Q: What is the target?

A: It is a TPR-region protein from a nematode of the family Onchocercidae, possibly a single domain of it. The site is a mostly helical surface mixing arginines and asparagines with nonpolar patches. All structures and outcomes here are computed, not measured.

Q: The binder is an antibody Fv, with its heavy chain (HC) and light chain (LC) each numbered sequentially.

The target is: MEWRNELDLYESGLQVCPNNAKIHYNIAKIMADNGDINRATVNYINALRLNPTYENAMNNLANIYLKYDRNIEAEQLLRKAIKIRPSFAAAWMNLGLAQLAQKRYKVNI

The starting design is: VH: QVQLVQSGAEVKKPGASVKVSCKASGYTFTKSSLHWVRQAPGQGLEWMGETIEAVDLTTYNEKFKGKATMTRDTSTSTAYMELSSLRSEDTAVYYCTIQKNIAIGFEYWGQGTLVTVSS VL: DIVMTQTPLSLSVTPGQPASISCRSSQSLDDGGGSSYLEWYLQKPGQSPKLLIYKVTNRFSGVPDRFSGSGSGTDFTLKISRVEAEDVGVYYCFQRSVLPYTFGQGTKLEIK

The predicted pose of the binder on its target:
């Protein structure tokens, strides 16, 4: 499968540049696109550990949290992403989804 | 000279709460992640969760979500873990441990805090 | 959750003899963005755990070269070429490639 070859390339890049946040971000995207959410999450977390202002990683990790009804955690990440880049349209949209999901929870209590 | 010094042993009744502290020194608190690991008497190790200080991101093992709350105070370089609604099966030694390099692992460990839950 | 299964659970070794501990994961650790994060820890009696091996094969600082790690996929091994009295304790494998991170159940090493 083509994504396994691409993954092998990024993992090879980690052997050379183990502290490259973008490589972790790219591995996480591939894992998420192929349904391996628990590995994708680890790699987005590692990207953020290496680059704490990586707003694309924040948005994508928040997307995972939204899928698993972790709406408070998603909102916290998205607010950080928007603070770094106020023009980040996807992060604003996802923030709205997180807030809407939380309102449904409060209405049901 | 990284050091992690944990609060002392606690004895609690079922239904109570406990807050374990982990004071860090000898490194930059904001450039690491801090993990919590538990060990029930005579049992193995179990990962509970981590906090990445620089991002203010906490990730829990789902098994402990709702049981454990991990917080910190950066002004005192102290991490906390609060356990709520204690039951006898929460009796364990609780360790804090630090990961400074994502490639390496848990390089530095606290001495452990025994929490005993008995009626 | 990935189950990490260690064998044997207990092992008694004459000083100077080799020891080998197996760790098997319920899923491959090789094909993910963190697939190389397989570690070994030693917990000596009454002490906190200490890191021995990281990323399958790398000895942590200060760990004697009689300790070696190997493996890939689902099968991993810790070897001690010549066991010494100070090696007594419980050995844990640990994966942090896939959330939640999980330890093996431990292998107790004793001197005969």
């Amino acid at each position: 499968m083509e994504w396994r070859n691409e993954l092998d390339l990024y993992e090879s890049g980690l052997q050379v540049c183990p502290n490259n946040a973008k490589i972790h971000y790219n591995i996480a995207k591939i894992m998420a696109d192929n349904g391996d959410i628990n590995r994708a999450t680890v790699n987005y977390i590692n990207a953020l550990r290496l680059n704490p202002t990586y707003e694309n990683a924040m948005n994508n990790l928040a997307n995972i949290y939204l899928k698993y009804d972790r709406n408070i955690e998603a909102e916290q990440l998205l607010r950080k992403a928007i603070k770094i880049r106020p023009s980040f349209a996807a992060a604003w949209m996802n923030l709205g989804l997180a807030q809407l999901a939380q309102k449904r929870y409060k209405v049901n209590i | 000279q990284v050091q992690l010094v944990q609060s002392g042993a606690e004895v609690k009744k079922p239904g109570a709460s406990v807050k374990v502290s982990c004071k860090a020194s000898g490194y930059t608190f904001t450039k690491s992640s801090l993990h919590w690991v538990r060990q029930a008497p005579g049992q193995g190790l179990e990962w509970m969760g981590e906090t990445i200080e620089a991002v203010d991101l906490t990730t829990y093992n789902e098994k402990f979500k709702g049981k454990a709350t991990m917080t910190r105070d950066t002004s005192t370089s102290t991490a906390y873990m609060e356990l709520s609604s204690l039951r006898s099966e929460d009796t364990a030694v609780y360790y804090c441990t630090i990961q400074k390099n994502i490639a390496i692992g848990f390089e530095y460990w606290g001495q452990g805090t025994l929490v005993t839950v008995s009626s | 959750d990935i189950v990490m299964t260690q064998t044997p659970l207990s092992l008694s070794v004459t000083p100077g003899q080799p020891a080998s501990i197996s760790c098997r994961s319920s899923q491959s650790l090789d094909d993910g963005g963190g697939s190389s994060y397989l570690e070994w820890y030693l917990q000596k009696p009454g002490q906190s755990p200490k890191l021995l091996i990281y990323k399958v094969t790398n000895r942590f600082s200060g760990v004697p070269d009689r300790f070696s790690g190997s493996g890939s996929g689902t099968d991993f091994t810790l070897k001690i070429s010549r066991v010494e009295a100070e090696d007594v304790g419980v050995y844990y494998c640990f994966q942090r490639s896939v959330l939640p991170y999980t330890f093996g159940q431990g292998t107790k090493l004793e001197i005969k």

How do they meet?

A: HC Glu50 and Ser33 bond to target Arg49, nonpolar HC residues surround them, and LC loops lie against target Arg39, Thr41 and Val42. Each trial mutates the best design so far, called the parent.

Q: What happens with LC G32D and Y37I?

A: Gly32 has no steady contact, while Tyr37 grazes target His24 and Asn46. The variant is expected to be a weaker binder. Asp32 meets target Trp3 and forms a salt bridge with Arg4, but Ile37 loses touch, so removing the tyrosine may outweigh the new charge pair.

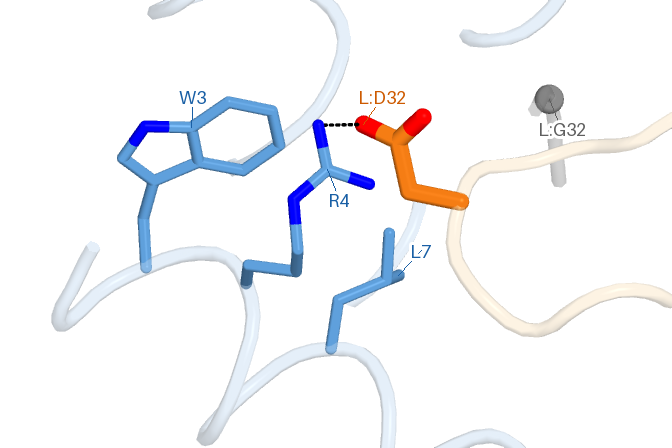
LC G32D near target Trp3, Arg4 and Leu7, with the old residue gray, the new one orange and the target blue. Throughout, dashed lines are the polar contacts of just the one model drawn; the discussion ignores those that don't recur across predictions.

Q: And HC I102P with LC L29Y, L99M and Y101F?

A: Ile102 rests on target Asn46, Arg49 and Leu50, and Leu99 on target Thr41 and Val42. Leu29 and Tyr101 brush target Arg39 and Val42, respectively. By the model, binding is less likely. Pro102 keeps its partners and Phe101 settles on Val42, but Met99 sits loosely, which may contribute.

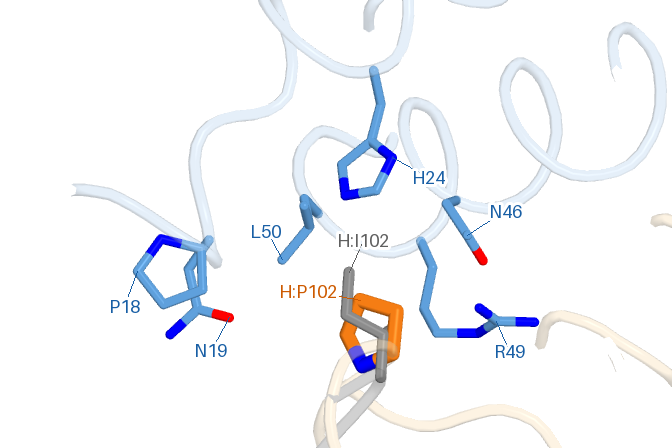
HC I102P beside target Asn46, Arg49 and Leu50.

Q: What about HC E50Y with LC D31L, G32K and V98R?

A: Glu50 pairs with target Arg49, Val98 leans on target Arg39, Asp31 makes only light contacts, and Gly32 is free. The model makes this design far less likely to bind, and cannot place it reliably. Removing two acids and adding two bases plausibly suits an arginine-bearing surface poorly.

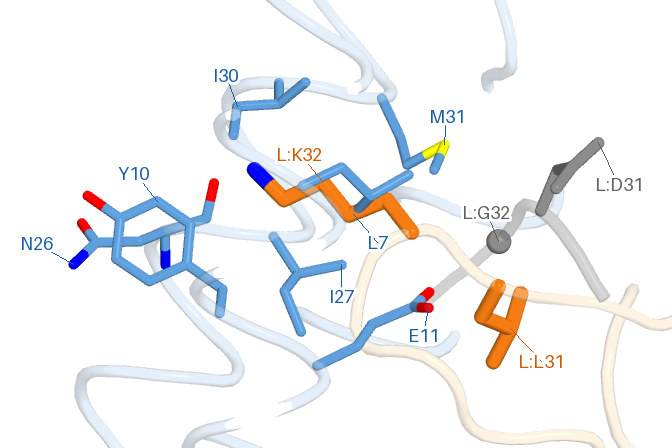
LC D31L and G32K, overlaid on the parent's pose near target Leu7, Glu11 and Met31.

Q: How do HC L57F and I102M fare with LC R96G and Y101H?

A: Leu57 lies on target Tyr65 and Leu77, Ile102 sits by Arg49, and both LC residues skim target Val42. A weaker binder is expected. Phe57 adds target Glu73, Met102 adds target His24, and HC Glu62 pairs with target Arg70. HC Val55 leaves target Leu48, but overall the contacts do not explain the decline.

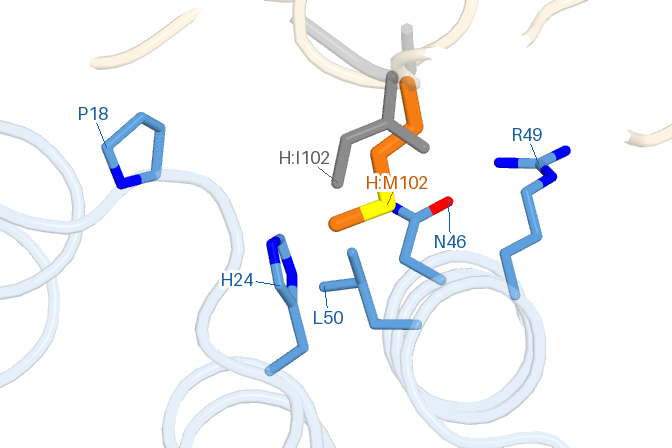
HC I102M with target His24, Asn46, Arg49 and Leu50.

Q: What do LC G32L and G33N do?

A: Of these glycines, only Gly33 reaches the target, faintly, at Glu11. Binding is about as likely as before, by the model, and the parent stays. Leu32 covers target Arg4, Leu7 and Asp8, and Asn33 meets target Gln15, so extra contact at this edge seems to add little.

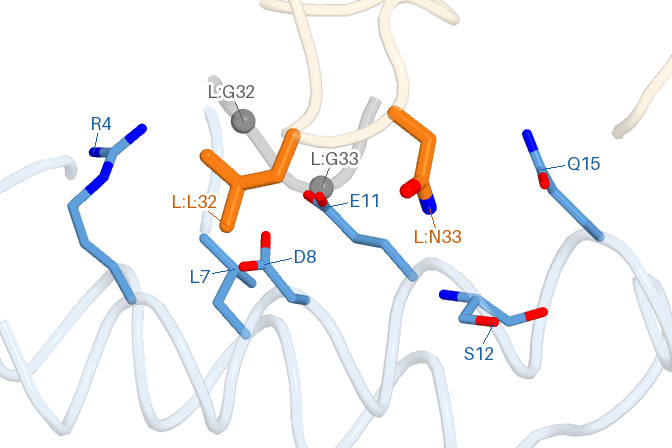
LC G32L and G33N near target Arg4, Leu7, Glu11 and Gln15.

Q: And HC I102L with LC L99E?

A: Ile102 covers the target's Arg49 patch, and Leu99 its Thr41 and Val42. This pair is expected to give a weaker binder. Leu102 adds target His24, but Glu99 makes only glancing contact and HC Ile52 loses Arg49. A carboxylate is probably a poor cover for Val42.

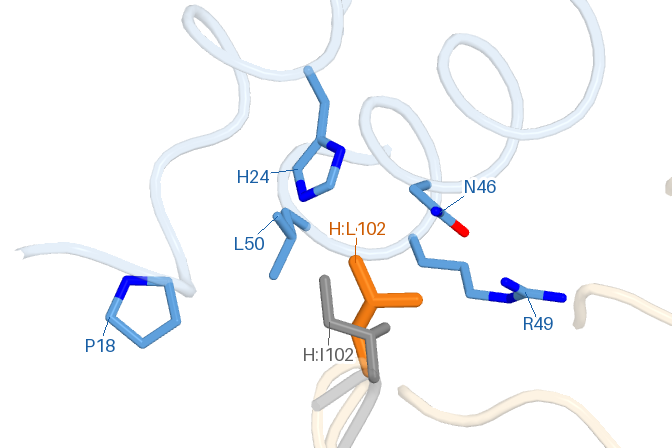
HC I102L against target His24, Asn46, Arg49 and Leu50.

Q: What comes of HC I52L and I102R with LC S28I and Y101W?

A: Both isoleucines touch target Arg49, Ser28 has a backbone hydrogen bond with target Arg39, and Tyr101 grazes target Val42. Binding becomes far less likely, by the model. No dependable pose emerges, though repulsion between HC Arg102 and target Arg49 is a reasonable suspect.

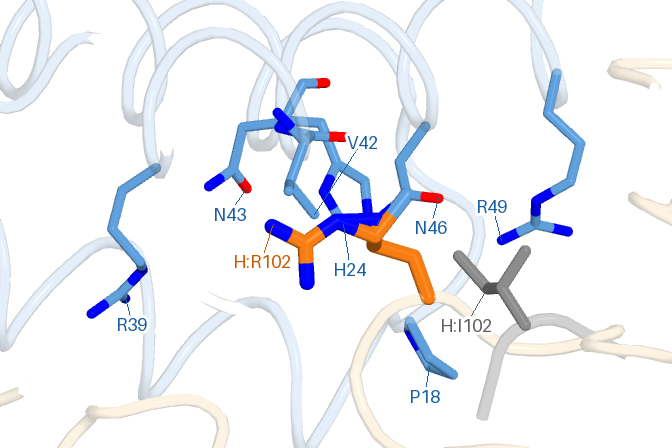
HC I102R near target Val42, Asn46 and Arg49.

Q: What about LC G33D with Y37I?

A: Gly33 brushes target Glu11, and Tyr37 brushes target His24 and Asn46. The result is expected to be a far weaker binder. Its placement is uncertain, but an acid near Glu11 could compound the loss of the tyrosine.

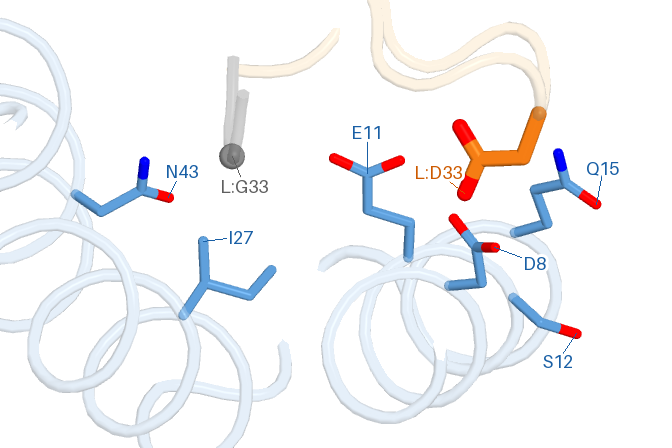
LC G33D, overlaid on the parent's pose near target Asp8, Glu11 and Gln15.

Q: And HC D56W with LC L99T?

A: Asp56 just reaches target Lys80, while Leu99 spans target Thr41 and Val42. The variant is less likely to bind, by the model. Trp56 lies against Lys80, but Thr99 keeps only Val42. Reduced nonpolar cover there, or losing an acid near the lysine, may be responsible.

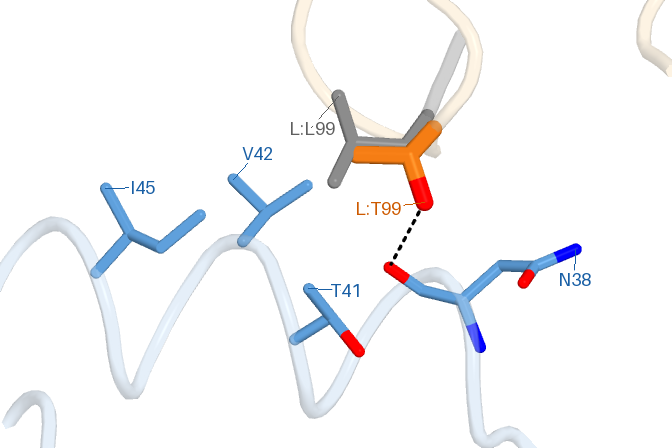
LC L99T beside target Thr41 and Val42.

Q: How does HC S33N fare with LC G33S, S35T and Y37I?

A: HC Ser33 hydrogen-bonds to target Arg49. LC Gly33 and Ser35 skim target Glu11, and Tyr37 skims target His24 and Asn46. A much weaker binder is expected, with no trustworthy pose. Every trial with Y37I has lost ground, which casts suspicion on it without isolating it.

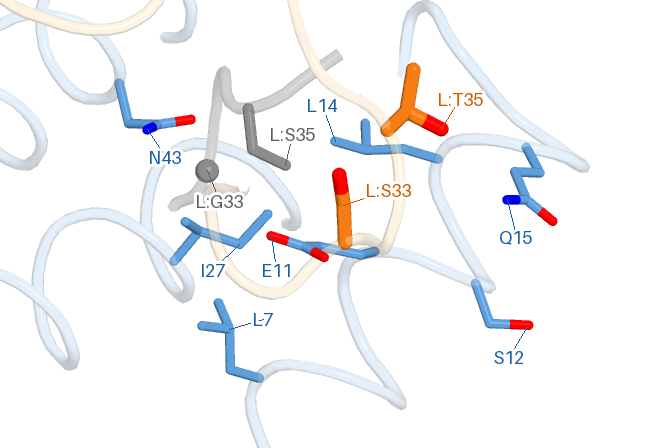
LC G33S and S35T, overlaid on the parent's pose near target Glu11 and Gln15.

Q: What happens with HC I52L and A103D?

A: Ile52 rests on target Ile45 and Arg49, and Ala103 has no steady partner. This design is far more likely to bind, by the model, and becomes the parent. Leu52 now lies on target Leu48 and Arg49, while Asp103 grazes target Pro18 and Asn19. Leucine may fit the helix better, and added negative charge may suit the basic site, but neither mutation can be credited alone.

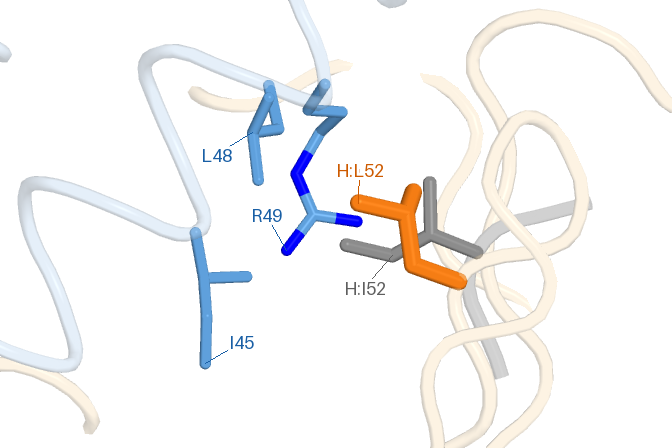
HC I52L with target Ile45, Leu48 and Arg49.

Q: And LC D30E with V98F?

A: Asp30 has a backbone hydrogen bond with target Arg39, and Val98 touches target Asn38 and Arg39. Expected strength is about the same, so neither is kept. Phe98 has the same partners, while Glu30 and LC Ser28 lose their bonds to Arg39. New HC contacts with target Leu77 and Arg49 may compensate.

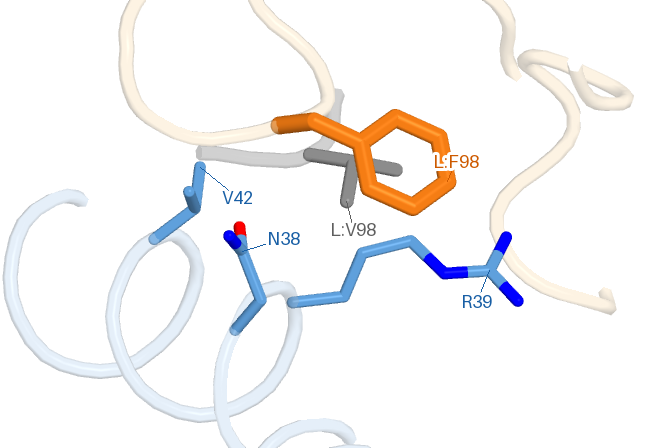
LC V98F beside target Asn38, Arg39 and Val42.

Q: What about HC K31L, L57M and I102Y with LC G34Y?

A: Lys31 is free, Leu57 touches target Tyr65, Ile102 now meets target His24, Asn46 and Leu50, and Gly34 grazes target Gln15. The variant is expected to be a far weaker binder. Met57 and Tyr34 gain contacts, but Tyr102 leaves His24 and Leu50 for target Ile45 and Arg49. Its ring may be too bulky for the original seat.

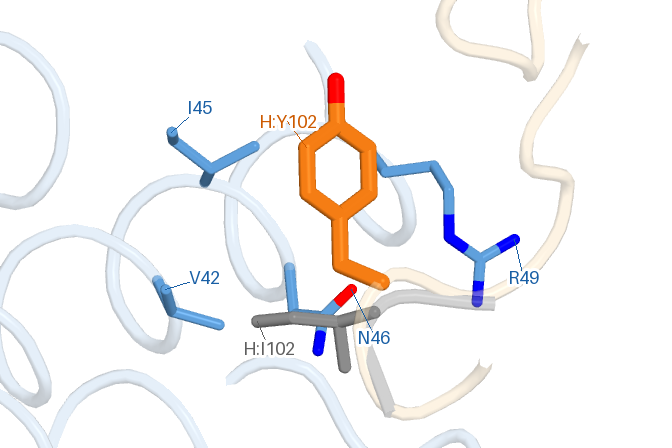
HC I102Y near target Ile45, Asn46 and Arg49.

Q: What do HC S33Y, E50Q and L57Y do with LC G33L?

A: HC Ser33 and Glu50 hold target Arg49, Leu57 touches target Tyr65, and LC Gly33 skims target Glu11 and Ile27. By the model, binding is far less likely. The antibody shifts pose, putting HC Tyr33 on target Met93 and Tyr57 on target Trp92, perhaps because both of those Arg49 partners are gone.

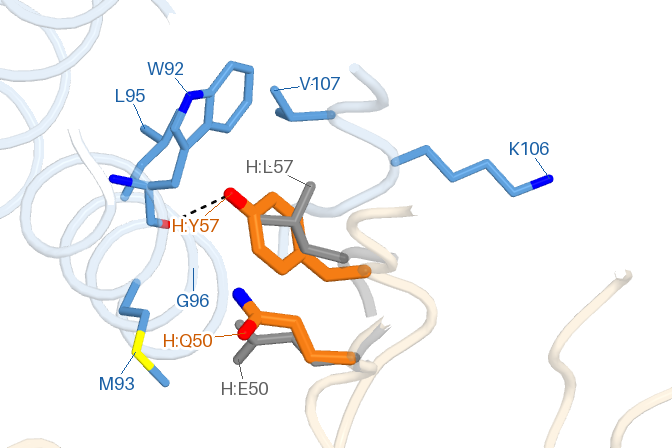
HC L57Y and E50Q near target Trp92, Met93 and Gly96, with the parent overlaid on the new pose.

Q: And HC K31E and I102V with LC G34L and S97N?

A: Lys31 has no steady contact, and Ile102 sits on target His24, Asn46 and Leu50. Gly34 brushes target Gln15, and Ser97 target Arg39 and Val42. This is expected to be a stronger binder, and it becomes the parent. Val102 trades His24 for target Arg49, and LC Asp31 gains a salt bridge with Arg39. Glu31 stays free, and Leu34 and Asn97 touch only lightly. Valine's compact shape and a more negative binder may both help.

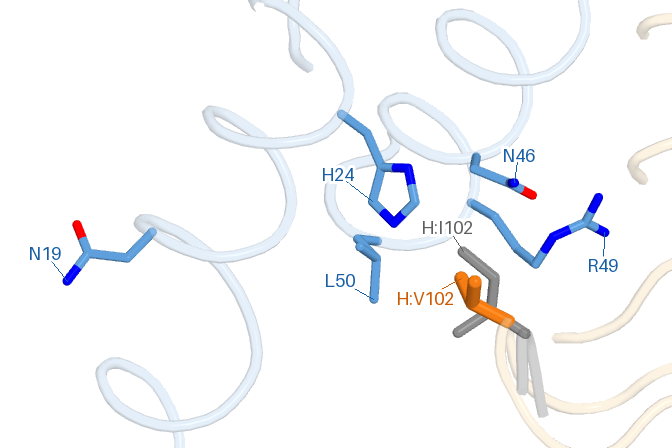
HC I102V with target His24, Asn46, Arg49 and Leu50.

Q: How do HC S33A and V55I fare with LC L34G and Y101F?

A: Ser33 bonds to target Arg49, Val55 rests on target Pro52, Leu34 grazes target Ile27, and Tyr101 lies on target Val42. The model finds binding about equally likely, so the parent stays. Ile55 adds target Leu48 and Lys80. Arg49 loses its bonds to HC Ser33 and Glu50 but gains a backbone hydrogen bond with HC Gln99, so the changes may cancel.

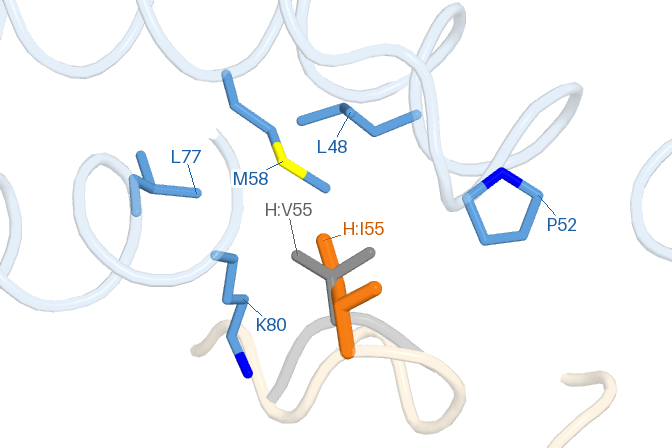
HC V55I beside target Leu48, Pro52 and Lys80.

Q: Which design comes out best overall?

A: The one carrying HC K31E, I52L, I102V and A103D with LC G34L and S97N. It is far more likely to bind than the start, by the model, and its interface is predicted with confidence.

Its sequence is: VH: QVQLVQSGAEVKKPGASVKVSCKASGYTFTESSLHWVRQAPGQGLEWMGETLEAVDLTTYNEKFKGKATMTRDTSTSTAYMELSSLRSEDTAVYYCTIQKNVDIGFEYWGQGTLVTVSS VL: DIVMTQTPLSLSVTPGQPASISCRSSQSLDDGGLSSYLEWYLQKPGQSPKLLIYKVTNRFSGVPDRFSGSGSGTDFTLKISRVEAEDVGVYYCFQRNVLPYTFGQGTKLEIK

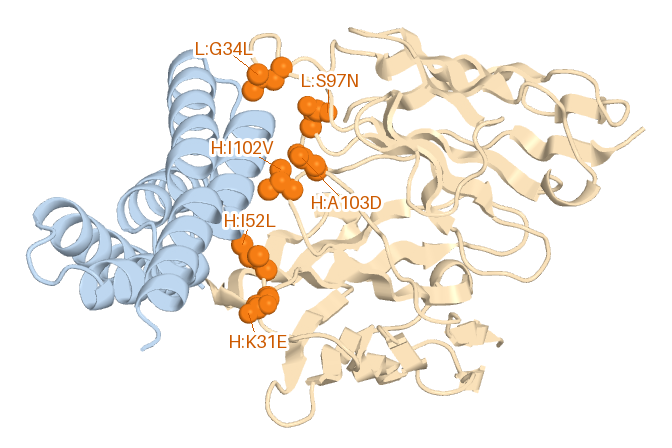
The final complex, with the target pale blue, the binder pale orange and the mutated side chains as orange spheres.

Q: What does this target want from a binder?

A: The predictions favor acidic and polar partners for its arginines: HC Ser33, Glu50 and Gln99 around target Arg49, and LC Ser28 and Asp31 at target Arg39. Individual bonds there appear exchangeable. They also favor moderate-sized aliphatic side chains along the helix: HC Leu52 on target Leu48 and Arg49, HC Val102 on target Asn46, Arg49 and Leu50, and LC Leu99 on target Asn38, Thr41 and Val42. HC Leu57 covers target Tyr65 and Leu77, and an aromatic ring at LC 101 rests on Val42.

Since the mutations come in groups, the warnings are tentative. The predictions disfavor replacing HC Glu50, LC Tyr37 or LC Leu99, putting a bulky or basic residue at HC 102, and adding positive charge near the target's arginines. More contact alone does not reliably improve predicted binding.